A minibinder against a Nocardiopsaceae phosphohistidine phosphatase

The surface we are looking at today belongs to a phosphohistidine phosphatase from Nocardiopsaceae. A helical minibinder of 72 residues covered a stretch of its loops and helices, with charged and polar side chains on one side and a hydrophobic patch on the other. All the structures and outcomes you will meet were computed, and none was measured in an experiment.

The target sequence: MNRTLLLMRHAKAEDSYEVTDYDRALTAKGWGQAERVGQLLAERGYTPDRVICSAAKRTRQTLDGVLGAMERSGGLPSRPETDYAEAAYLAGADELLGLVNLVDADASTVLVVGHNPTIAQVAASFVGSEALVAYSPATVAAVDLEVEWLYAAPGTGAGSILN

The starting binder: MRLLERIEDYDESDAQFFIQLLQMDELEEEGDDDDDDDEERREERRELREEIKSFLEAYFRRQQERREERER

Modelled complex:
Amino acid sequence: MNRTLLLMRHAKAEDSYEVTDYDRALTAKGWGQAERVGQLLAERGYTPDRVICSAAKRTRQTLDGVLGAMERSGGLPSRPETDYAEAAYLAGADELLGLVNLVDADASTVLVVGHNPTIAQVAASFVGSEALVAYSPATVAAVDLEVEWLYAAPGTGAGSILN
Amino acid sequence: MRLLERIEDYDESDAQFFIQLLQMDELEEEGDDDDDDDEERREERRELREEIKSFLEAYFRRQQERREERER
């Protein structure tokens, strides 16, 4: 069974100091970035059936932009089961992979929306060290896992940056 | 490499992370370098290091220019 892991950094967010980091919202540019990723995923035929999304505002808004664009383009036949994970907000790389390990065995395509440096570090463990500096806002990598979700770990799949 | 193309999207925390990456790469360069596979990896790392250095120079130059404009 082929399993696809999509690893996305949230889109461009405001630098406002009038709200907490958790509550920072996407900029207008950030919304456009998220929508473009949704279009890209639909064009490439990626259809998430599970999502792990950090609970921060900017990651939730990024997910809304991605899924909205996919729906509008017809590339998302149904909304994926989504986990808005508080643990993903401050997770390190091992902890974020731990959330992936808990995904049901019947999932085909998991989308993770998270934060640097963690999302870049996880991506690098499948893509190579160039991913460490490739993760500007709204960057997404696609990883083809060679193992079940429970055993996903560094080196258990191969992937590339999509955008 | 697209690092410089997207310089406007990165922030201070990204720049600090890239500085940390250079420090790690510098320590690892003292390793064994007599293997063909090692030479390819070393060349890739040298290219990556140069791209990071170019990015950081441009990034901090732009931050300094913005500071000077605000102080006028």
């Amino acid at each position: 069974m082929n399993r696809t892991l999509l690893l996305m950094r949230h889109a461009k967010a405001e630098d406002s100091y009038e709200v907490t980091d958790y509550d920072r919202a996407l900029t207008a540019k950030g919304w456009g970035q998220a929508e473009r990723v949704g279009q890209l995923l639909a064009e490439r035929g990626y259809t998430p059936d599970r999502v792990i999304c950090s609970a921060a505002k900017r990651t939730r808004q990024t997910l809304d932009g991605v899924l909205g664009a996919m729906e509008r383009s017809g590339g998302l036949p149904s909304r994926p089961e989504t986990d808005y994970a508080e643990a993903a907000y401050l997770a390190g790389a091992d902890e974020l992979l731990g959330l992936v390990n808990l995904v049901d065995a019947d999932a085909s395509t998991v989308l993770v929306v998270g934060h640097n440096p963690t999302i870049a570090q996880v991506a690098a463990s499948f893509v190579g060290s160039e991913a460490l500096v490739a993760y500007s806002p709204a960057t997404v990598a696609a990883v083809d896992l060679e193992v079940e979700w429970l055993y996903a770990a560094p080196g258990t799949g191969a992937g590339s940056i999509l955008n | 490499m697209r690092l410089l193309e997207r310089i406007e999207d990165y922030d201070e925390s990204d720049a600090q992370f890239f500085i940390q990456l250079l420090q790690m790469d510098e320590l690892e360069e003292e390793g064994d370098d007599d293997d063909d596979d090692d030479e390819e990896r070393r060349e890739e790392r040298r290219e990556l290091r140069e791209e990071i250095k170019s990015f950081l120079e441009a990034y901090f130059r732009r931050q300094q220019e913005r500071r000077e404009e605000r102080e006028r």

At the outset, the binder's first helix ran past the target's Lys12, Lys29, Gln33 and Ser136, and the following loop placed Tyr10 against the target's Tyr135 and Ser136. The second helix reached the target's Arg9, Asn116, Pro117 and Leu132, and all three helices touched its Val133. Every mutation was in the binder, and each mutant was compared with the working design, meaning the best one up to that point.

1. The first mutant combined L21T and I52R, and it ranked far lower than the starting design. The binder's Leu21 had rested on the target's Leu132, and Ile52 on the target's Val133. A small polar threonine and a charged arginine were plausibly poor partners for this hydrophobic patch. However, the mutant could not be placed reliably on the target, and the blame could not be divided between the mutations.

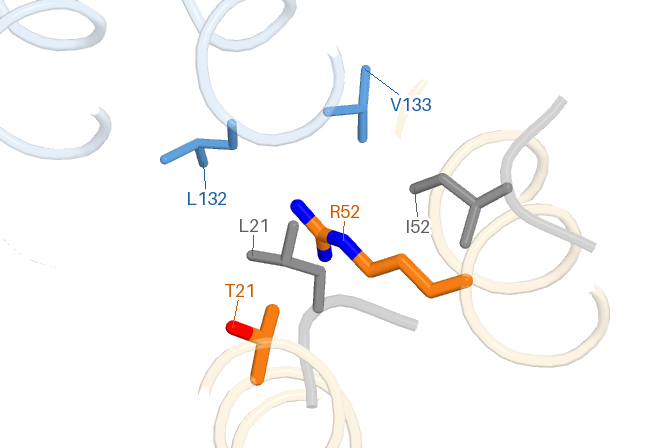
L21T and I52R beside the target's Leu132 and Val133, with old side chains in gray, new ones in orange and target residues in blue. Here and below, any dashes link polar atoms that lie close in one sampled model; the discussion ignores those that don't recur across predictions.

2. D9N was disfavored by the calculation. Asp9, in the first helix, had formed a salt bridge with the target's Lys29, hydrogen bonded to Gln33 and lain against Pro137. Asparagine, similar in shape but uncharged, only grazed Lys29, Ser136 and Pro137. The binder's Arg6 also lost its hold on the target's Ser136, and Glu8 its backbone hydrogen bond to the target's Lys12. This suggested that the negative charge helped seat the whole end of the helix.

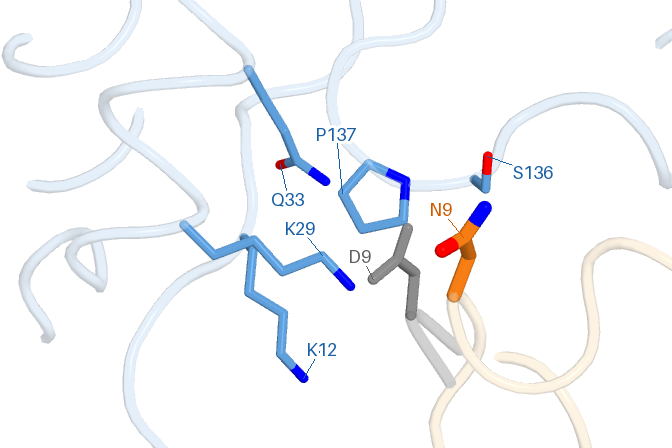
D9N among the target's Lys12, Lys29, Gln33, Ser136 and Pro137.

3. For F18W, the predicted effect was strongly negative. Phe18, in the second helix, had pressed against the target's Val133, and with tryptophan there, no dependable arrangement of the complex emerged. Both side chains are aromatic, so aromatic character alone was evidently not enough. The larger indole may not have fitted the space.

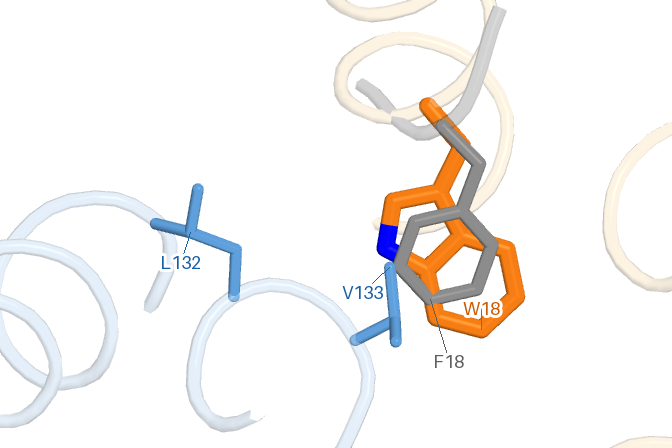
F18W next to the target's Leu132 and Val133.

4. Y10Q together with F18M ranked far below the working design. The binder's Tyr10 had lain against the target's Tyr135 and Ser136 while hydrogen bonding to the backbone of Val133 and Ser136, and Phe18 had covered Val133. The mutant's position on the target was too uncertain to read new contacts. Trading two flat rings for flexible chains probably cost packing, though this mutant could not say how much each mattered.

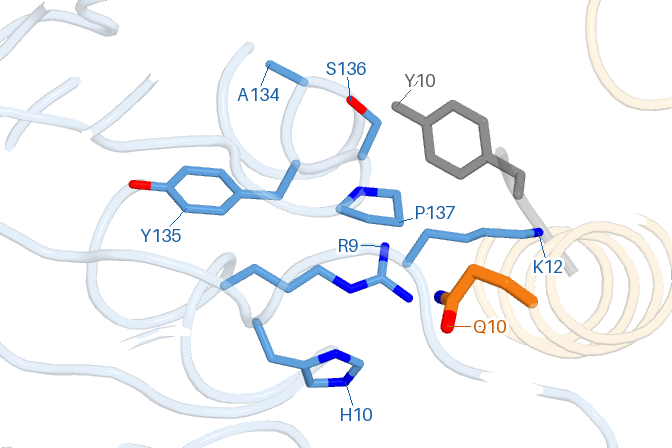
Y10Q, with the mutant laid onto the earlier design's pose, near the target's Arg9, Tyr135, Ser136 and Pro137.

5. E8D was predicted to be neutral. Glu8, in the first helix, had hydrogen bonded to the target's Lys12 through its backbone, and Asp8 did the same. A main-chain contact need not depend on side-chain length, which would explain the indifference. The starting sequence remained the working design.

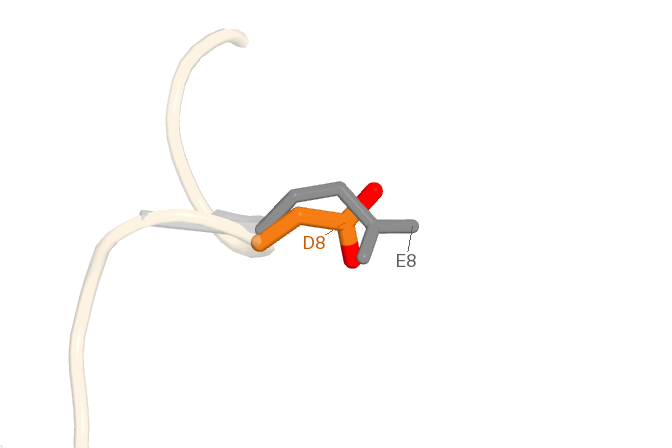
E8D, with no target residue close enough to be drawn.

6. R6H ranked higher and became the new working design. Arg6, in the first helix, had both touched and hydrogen bonded to the target's Ser136. His6 kept the packing without the hydrogen bond, and the binder's Tyr10 lost its bond to the backbone of the target's Val133. These contacts did not explain the gain. A compact ring may have been easier to settle there than a long, charged chain, but that is conjecture.

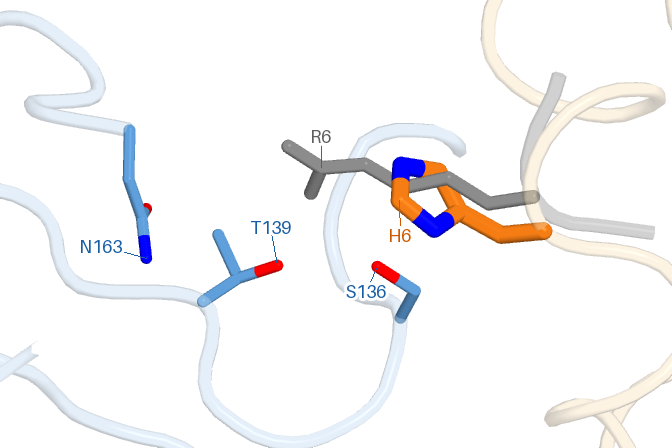
R6H near the target's Ser136, Thr139 and Asn163.

7. Combining E8D, E30R and D33G left the ranking essentially unchanged, so none was kept. This time Asp8 only brushed the target's Lys12, where Glu8 had made its backbone hydrogen bond. The binder's positions 30 and 33 lay in a loop and had no lasting contact with the target before or after. That probably explained why a charge reversal and the removal of a side chain passed unnoticed.

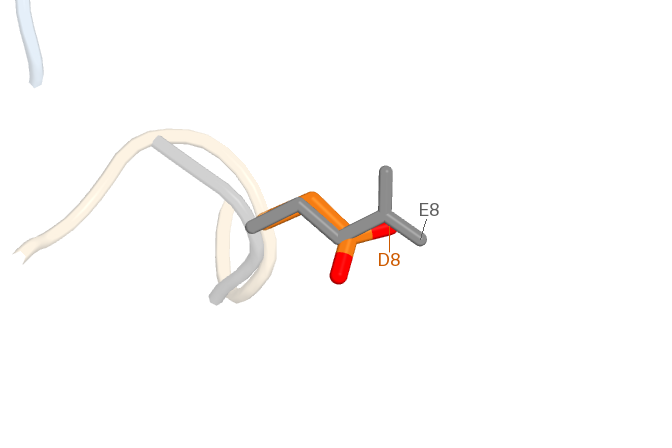
E8D in the triple mutant, with no target residue near enough to appear.

8. The calculation disfavored F17L. Phe17, in the second helix, had sat on the target's Pro117, whereas Leu17 touched Asn116, Pro117, Ala120, Gln121 and Leu132 as the binder shifted. The binder's Asp11 gained a salt bridge with the target's Arg9, Ser13 met Asn116, and Gln20 hydrogen bonded to Gln121. Meanwhile, in the first helix, Leu3 left the target's Val133, His6 left Ser136, and Asp9 lost its bond to Gln33. Extra contacts did not make a better design, perhaps because the smaller leucine gained them by drawing the binder out of position.

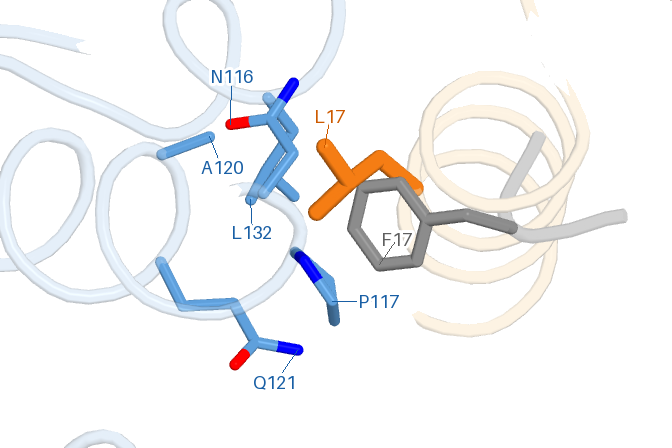
F17L among the target's Asn116, Pro117, Ala120, Gln121 and Leu132.

9. F17W with F18Q was predicted to be strongly deleterious. Trp17 kept the contact with the target's Pro117, added Gln121 and hydrogen bonded to the backbone of Leu132. Gln18 bonded to that backbone too, but the packing of Phe18 on Val133 was gone. The binder's Tyr10 also came off the target's Tyr135, and Asp14 lost its hydrogen bond to Asn116. The new polar bonds apparently did not repay these losses, though either mutation might have contributed.

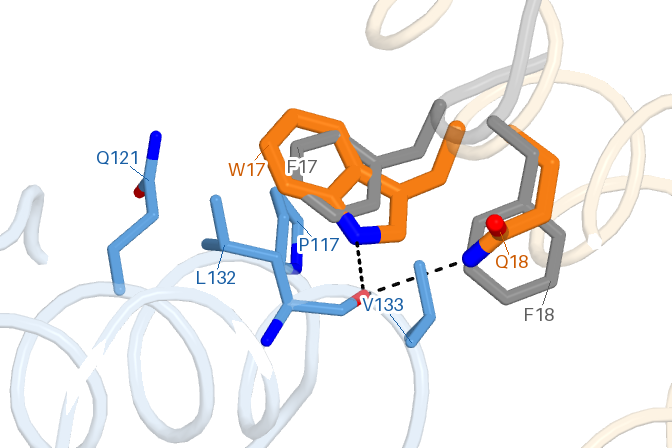
F17W and F18Q beside the target's Pro117, Gln121, Leu132 and Val133.

10. On its own, Y10H ranked far lower. His10 still touched the target's Ser136, but it lacked the tyrosine's contact with Tyr135 and its hydrogen bond to the Ser136 backbone. The binder's Glu8 and Asp14 lost their hydrogen bonds to the target's Lys12 and Asn116 as well. The larger tyrosine therefore seemed to brace this loop and its neighbors in a way that histidine could not.

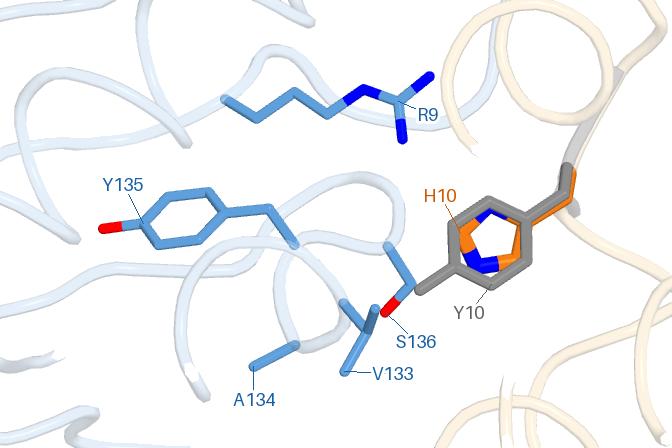
Y10H near the target's Arg9, Val133, Ala134, Tyr135 and Ser136.

11. With D11E, E44Q and E47R, the predicted effect was positive, and all three joined the working design. None of the old side chains had been in steady contact with the target. Glu11, a methylene longer than aspartate, now reached from the loop to form a salt bridge with the target's Arg24. In the third helix, Gln44 hydrogen bonded to the target's Glu130, which a glutamate would tend to repel, while Arg47 found no regular partner. Both new contacts were plausible contributors, but no mutant separated them.

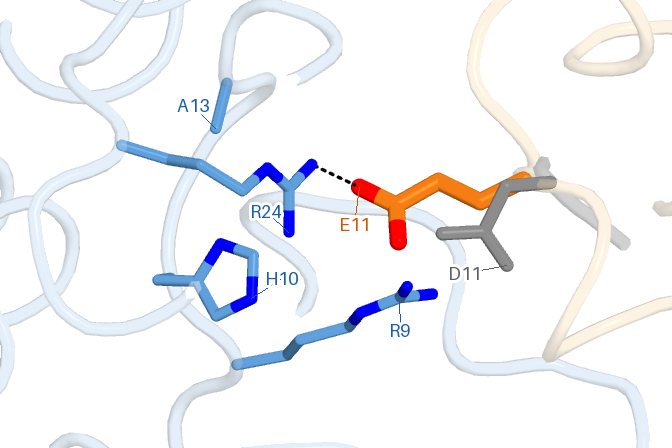
D11E with the target's Arg9, His10, Ala13 and Arg24.

12. D9E plus Y10R was heavily disfavored. Asp9 had engaged the target's Lys29 and Gln33 while lying against Lys12 and Pro137, and Tyr10 had held Tyr135 and Ser136. The mutant gave no trustworthy placement. Glutamate kept the charge but may have overreached, while arginine removed the ring and brought a positive charge toward a basic region. Either could have accounted for the drop.

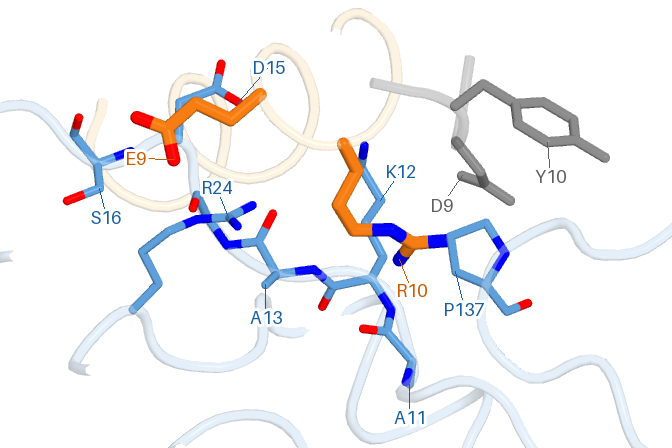
D9E and Y10R, with the mutant laid onto the earlier design's pose, near target residues including Lys12, Asp15, Arg24 and Pro137.

13. The single mutation D14N had a large negative predicted effect. Asp14, in the second helix, had made a salt bridge with the target's Arg9 and a hydrogen bond to Asn116. With asparagine, the binder could no longer be positioned with confidence. An amide can hydrogen bond but cannot form a salt bridge, so the charge was probably what mattered, much as at the binder's position 9.

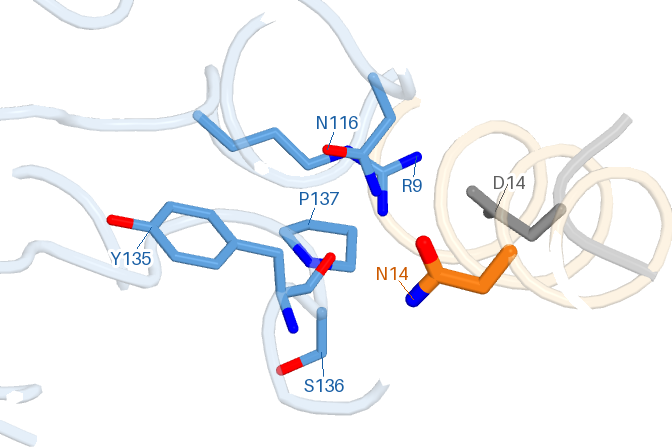
D14N, with the mutant laid onto the earlier design's pose, near the target's Arg9, Asn116, Tyr135, Ser136 and Pro137.

14. M1S and L48I were together predicted to be beneficial, and both were carried forward. Leu48, in the third helix, had only skimmed the target's Ser129, Glu130 and Val133, whereas Ile48 settled against Ser129 and Val133. Isoleucine branches closer to the backbone, which may have put its bulk where this surface could use it. Position 1 had no persistent target contact in either form, but a contribution from M1S could not be excluded.

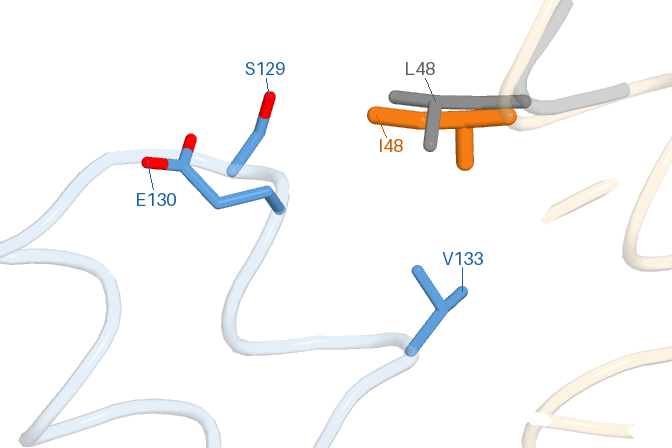
L48I beside the target's Ser129, Glu130 and Val133.

15. The mutant carrying F17W, E30R and R49I ranked about level with the working design and was not adopted. Phe17 had by now been resting on the target's Pro117 and Gln121. Trp17 covered Pro117, Ala120 and Leu132, while the binder's Leu21 lost its own contact with Leu132, which looked like an even trade. Positions 30 and 49 had no steady target contact before or after.

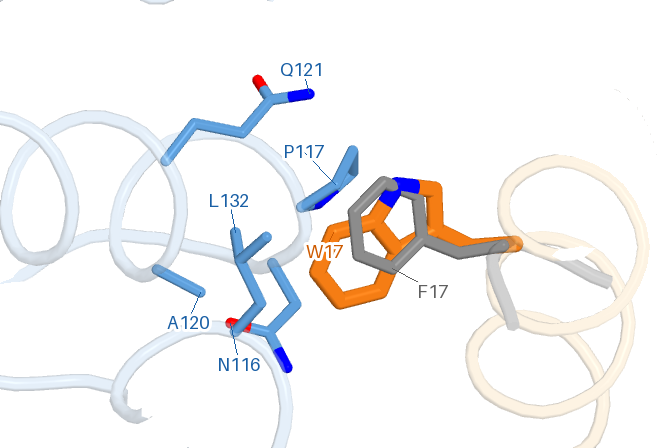
F17W among the target's Asn116, Pro117, Ala120, Gln121 and Leu132.

16. F17W paired with E69R was predicted to be neutral, leaving the working design as it was. Trp17 kept the target's Pro117 and exchanged Gln121 for Leu132, and position 69, in the third helix, had no regular contact either way. Position 17 thus seemed to have room for a larger ring. In hindsight, that made F18Q the likelier source of the loss in mutant 9.

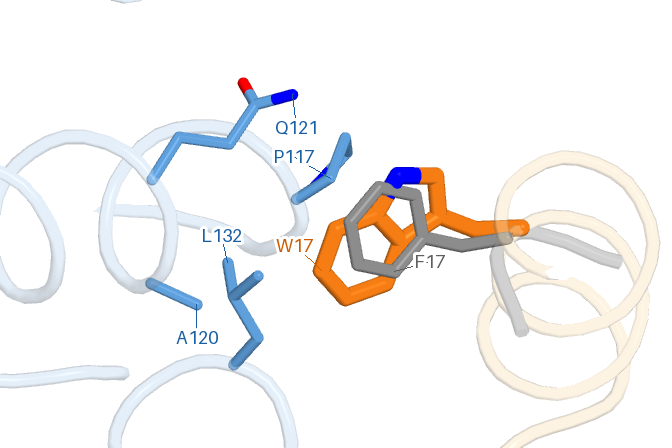
F17W near the target's Pro117, Ala120, Gln121 and Leu132.

17. D9E, E11V and F17Y together ranked far lower and were not kept. Asp9 had held the target's Lys29, Gln33 and Pro137, and Phe17 had lain on Pro117 and Gln121. Glu11 had paired with Arg24, although it also sat near the like charge of the target's Asp15. No reliable complex was obtained for the mutant. Valine could not keep that salt bridge, glutamate lengthened a well-placed acid, and tyrosine added a hydroxyl at a packing site, but their separate costs remained unknown.

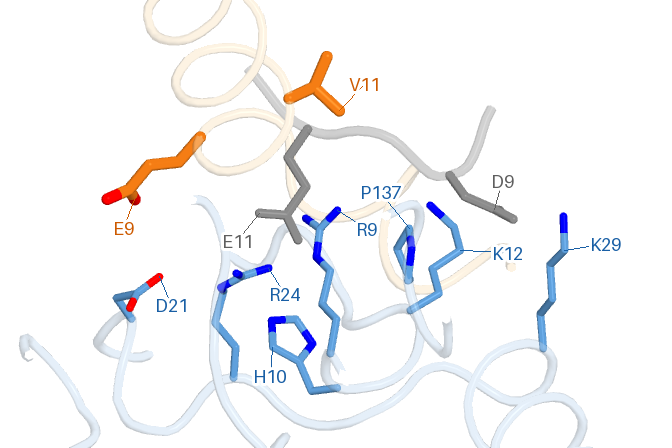
D9E and E11V, with the mutant laid onto the earlier design's pose, near target residues including Arg9, Lys12, Arg24 and Lys29.

The best design overall was therefore mutant 14, which carried M1S, R6H, D11E, E44Q, E47R and L48I. It ranked far higher than the start, and its interface was predicted with confidence.

Its sequence: SRLLEHIEDYEESDAQFFIQLLQMDELEEEGDDDDDDDEERREQRRRIREEIKSFLEAYFRRQQERREERER

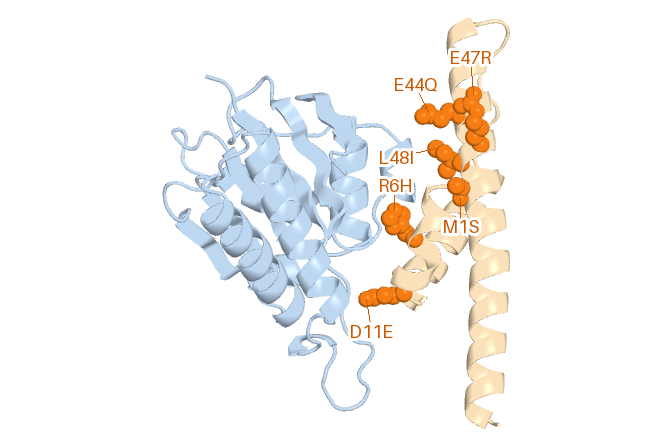
The whole final complex, with the target in pale blue, the binder in pale orange and the side chains that differ from the start as orange spheres.

So what did this target want from a binder? On the polar side, the predictions favored acids facing its basic residues: the binder's Asp9 at the target's Lys29 and Gln33, and Asp14 at Arg9 and Asn116. Between them, they favored Tyr10 against the target's Tyr135 and Ser136, with histidine preferred to arginine at the binder's position 6. Glu11 facing the target's Arg24 and Gln44 facing Glu130 belonged to a favored combination, though neither was tested alone.

On the hydrophobic side, the predictions favored Phe18 on the target's Val133 and an aromatic ring on Pro117, with phenylalanine and tryptophan about equal at the binder's position 17. The best design completed this patch with Leu21 on the target's Leu132 and with Leu3, Ile48 and Ile52 around Val133, although their individual roles were not isolated.

The calculations argued against neutralizing Asp9 or Asp14, replacing Tyr10, enlarging Phe18 to tryptophan, or shrinking Phe17 to leucine. Combinations that put polar or charged side chains at the binder's positions 18, 21 or 52 were also strongly disfavored, as were both that lengthened Asp9. There appeared to be more freedom at position 8, which used its backbone, and at positions 30, 33, 49 and 69, which had no steady contact with the target.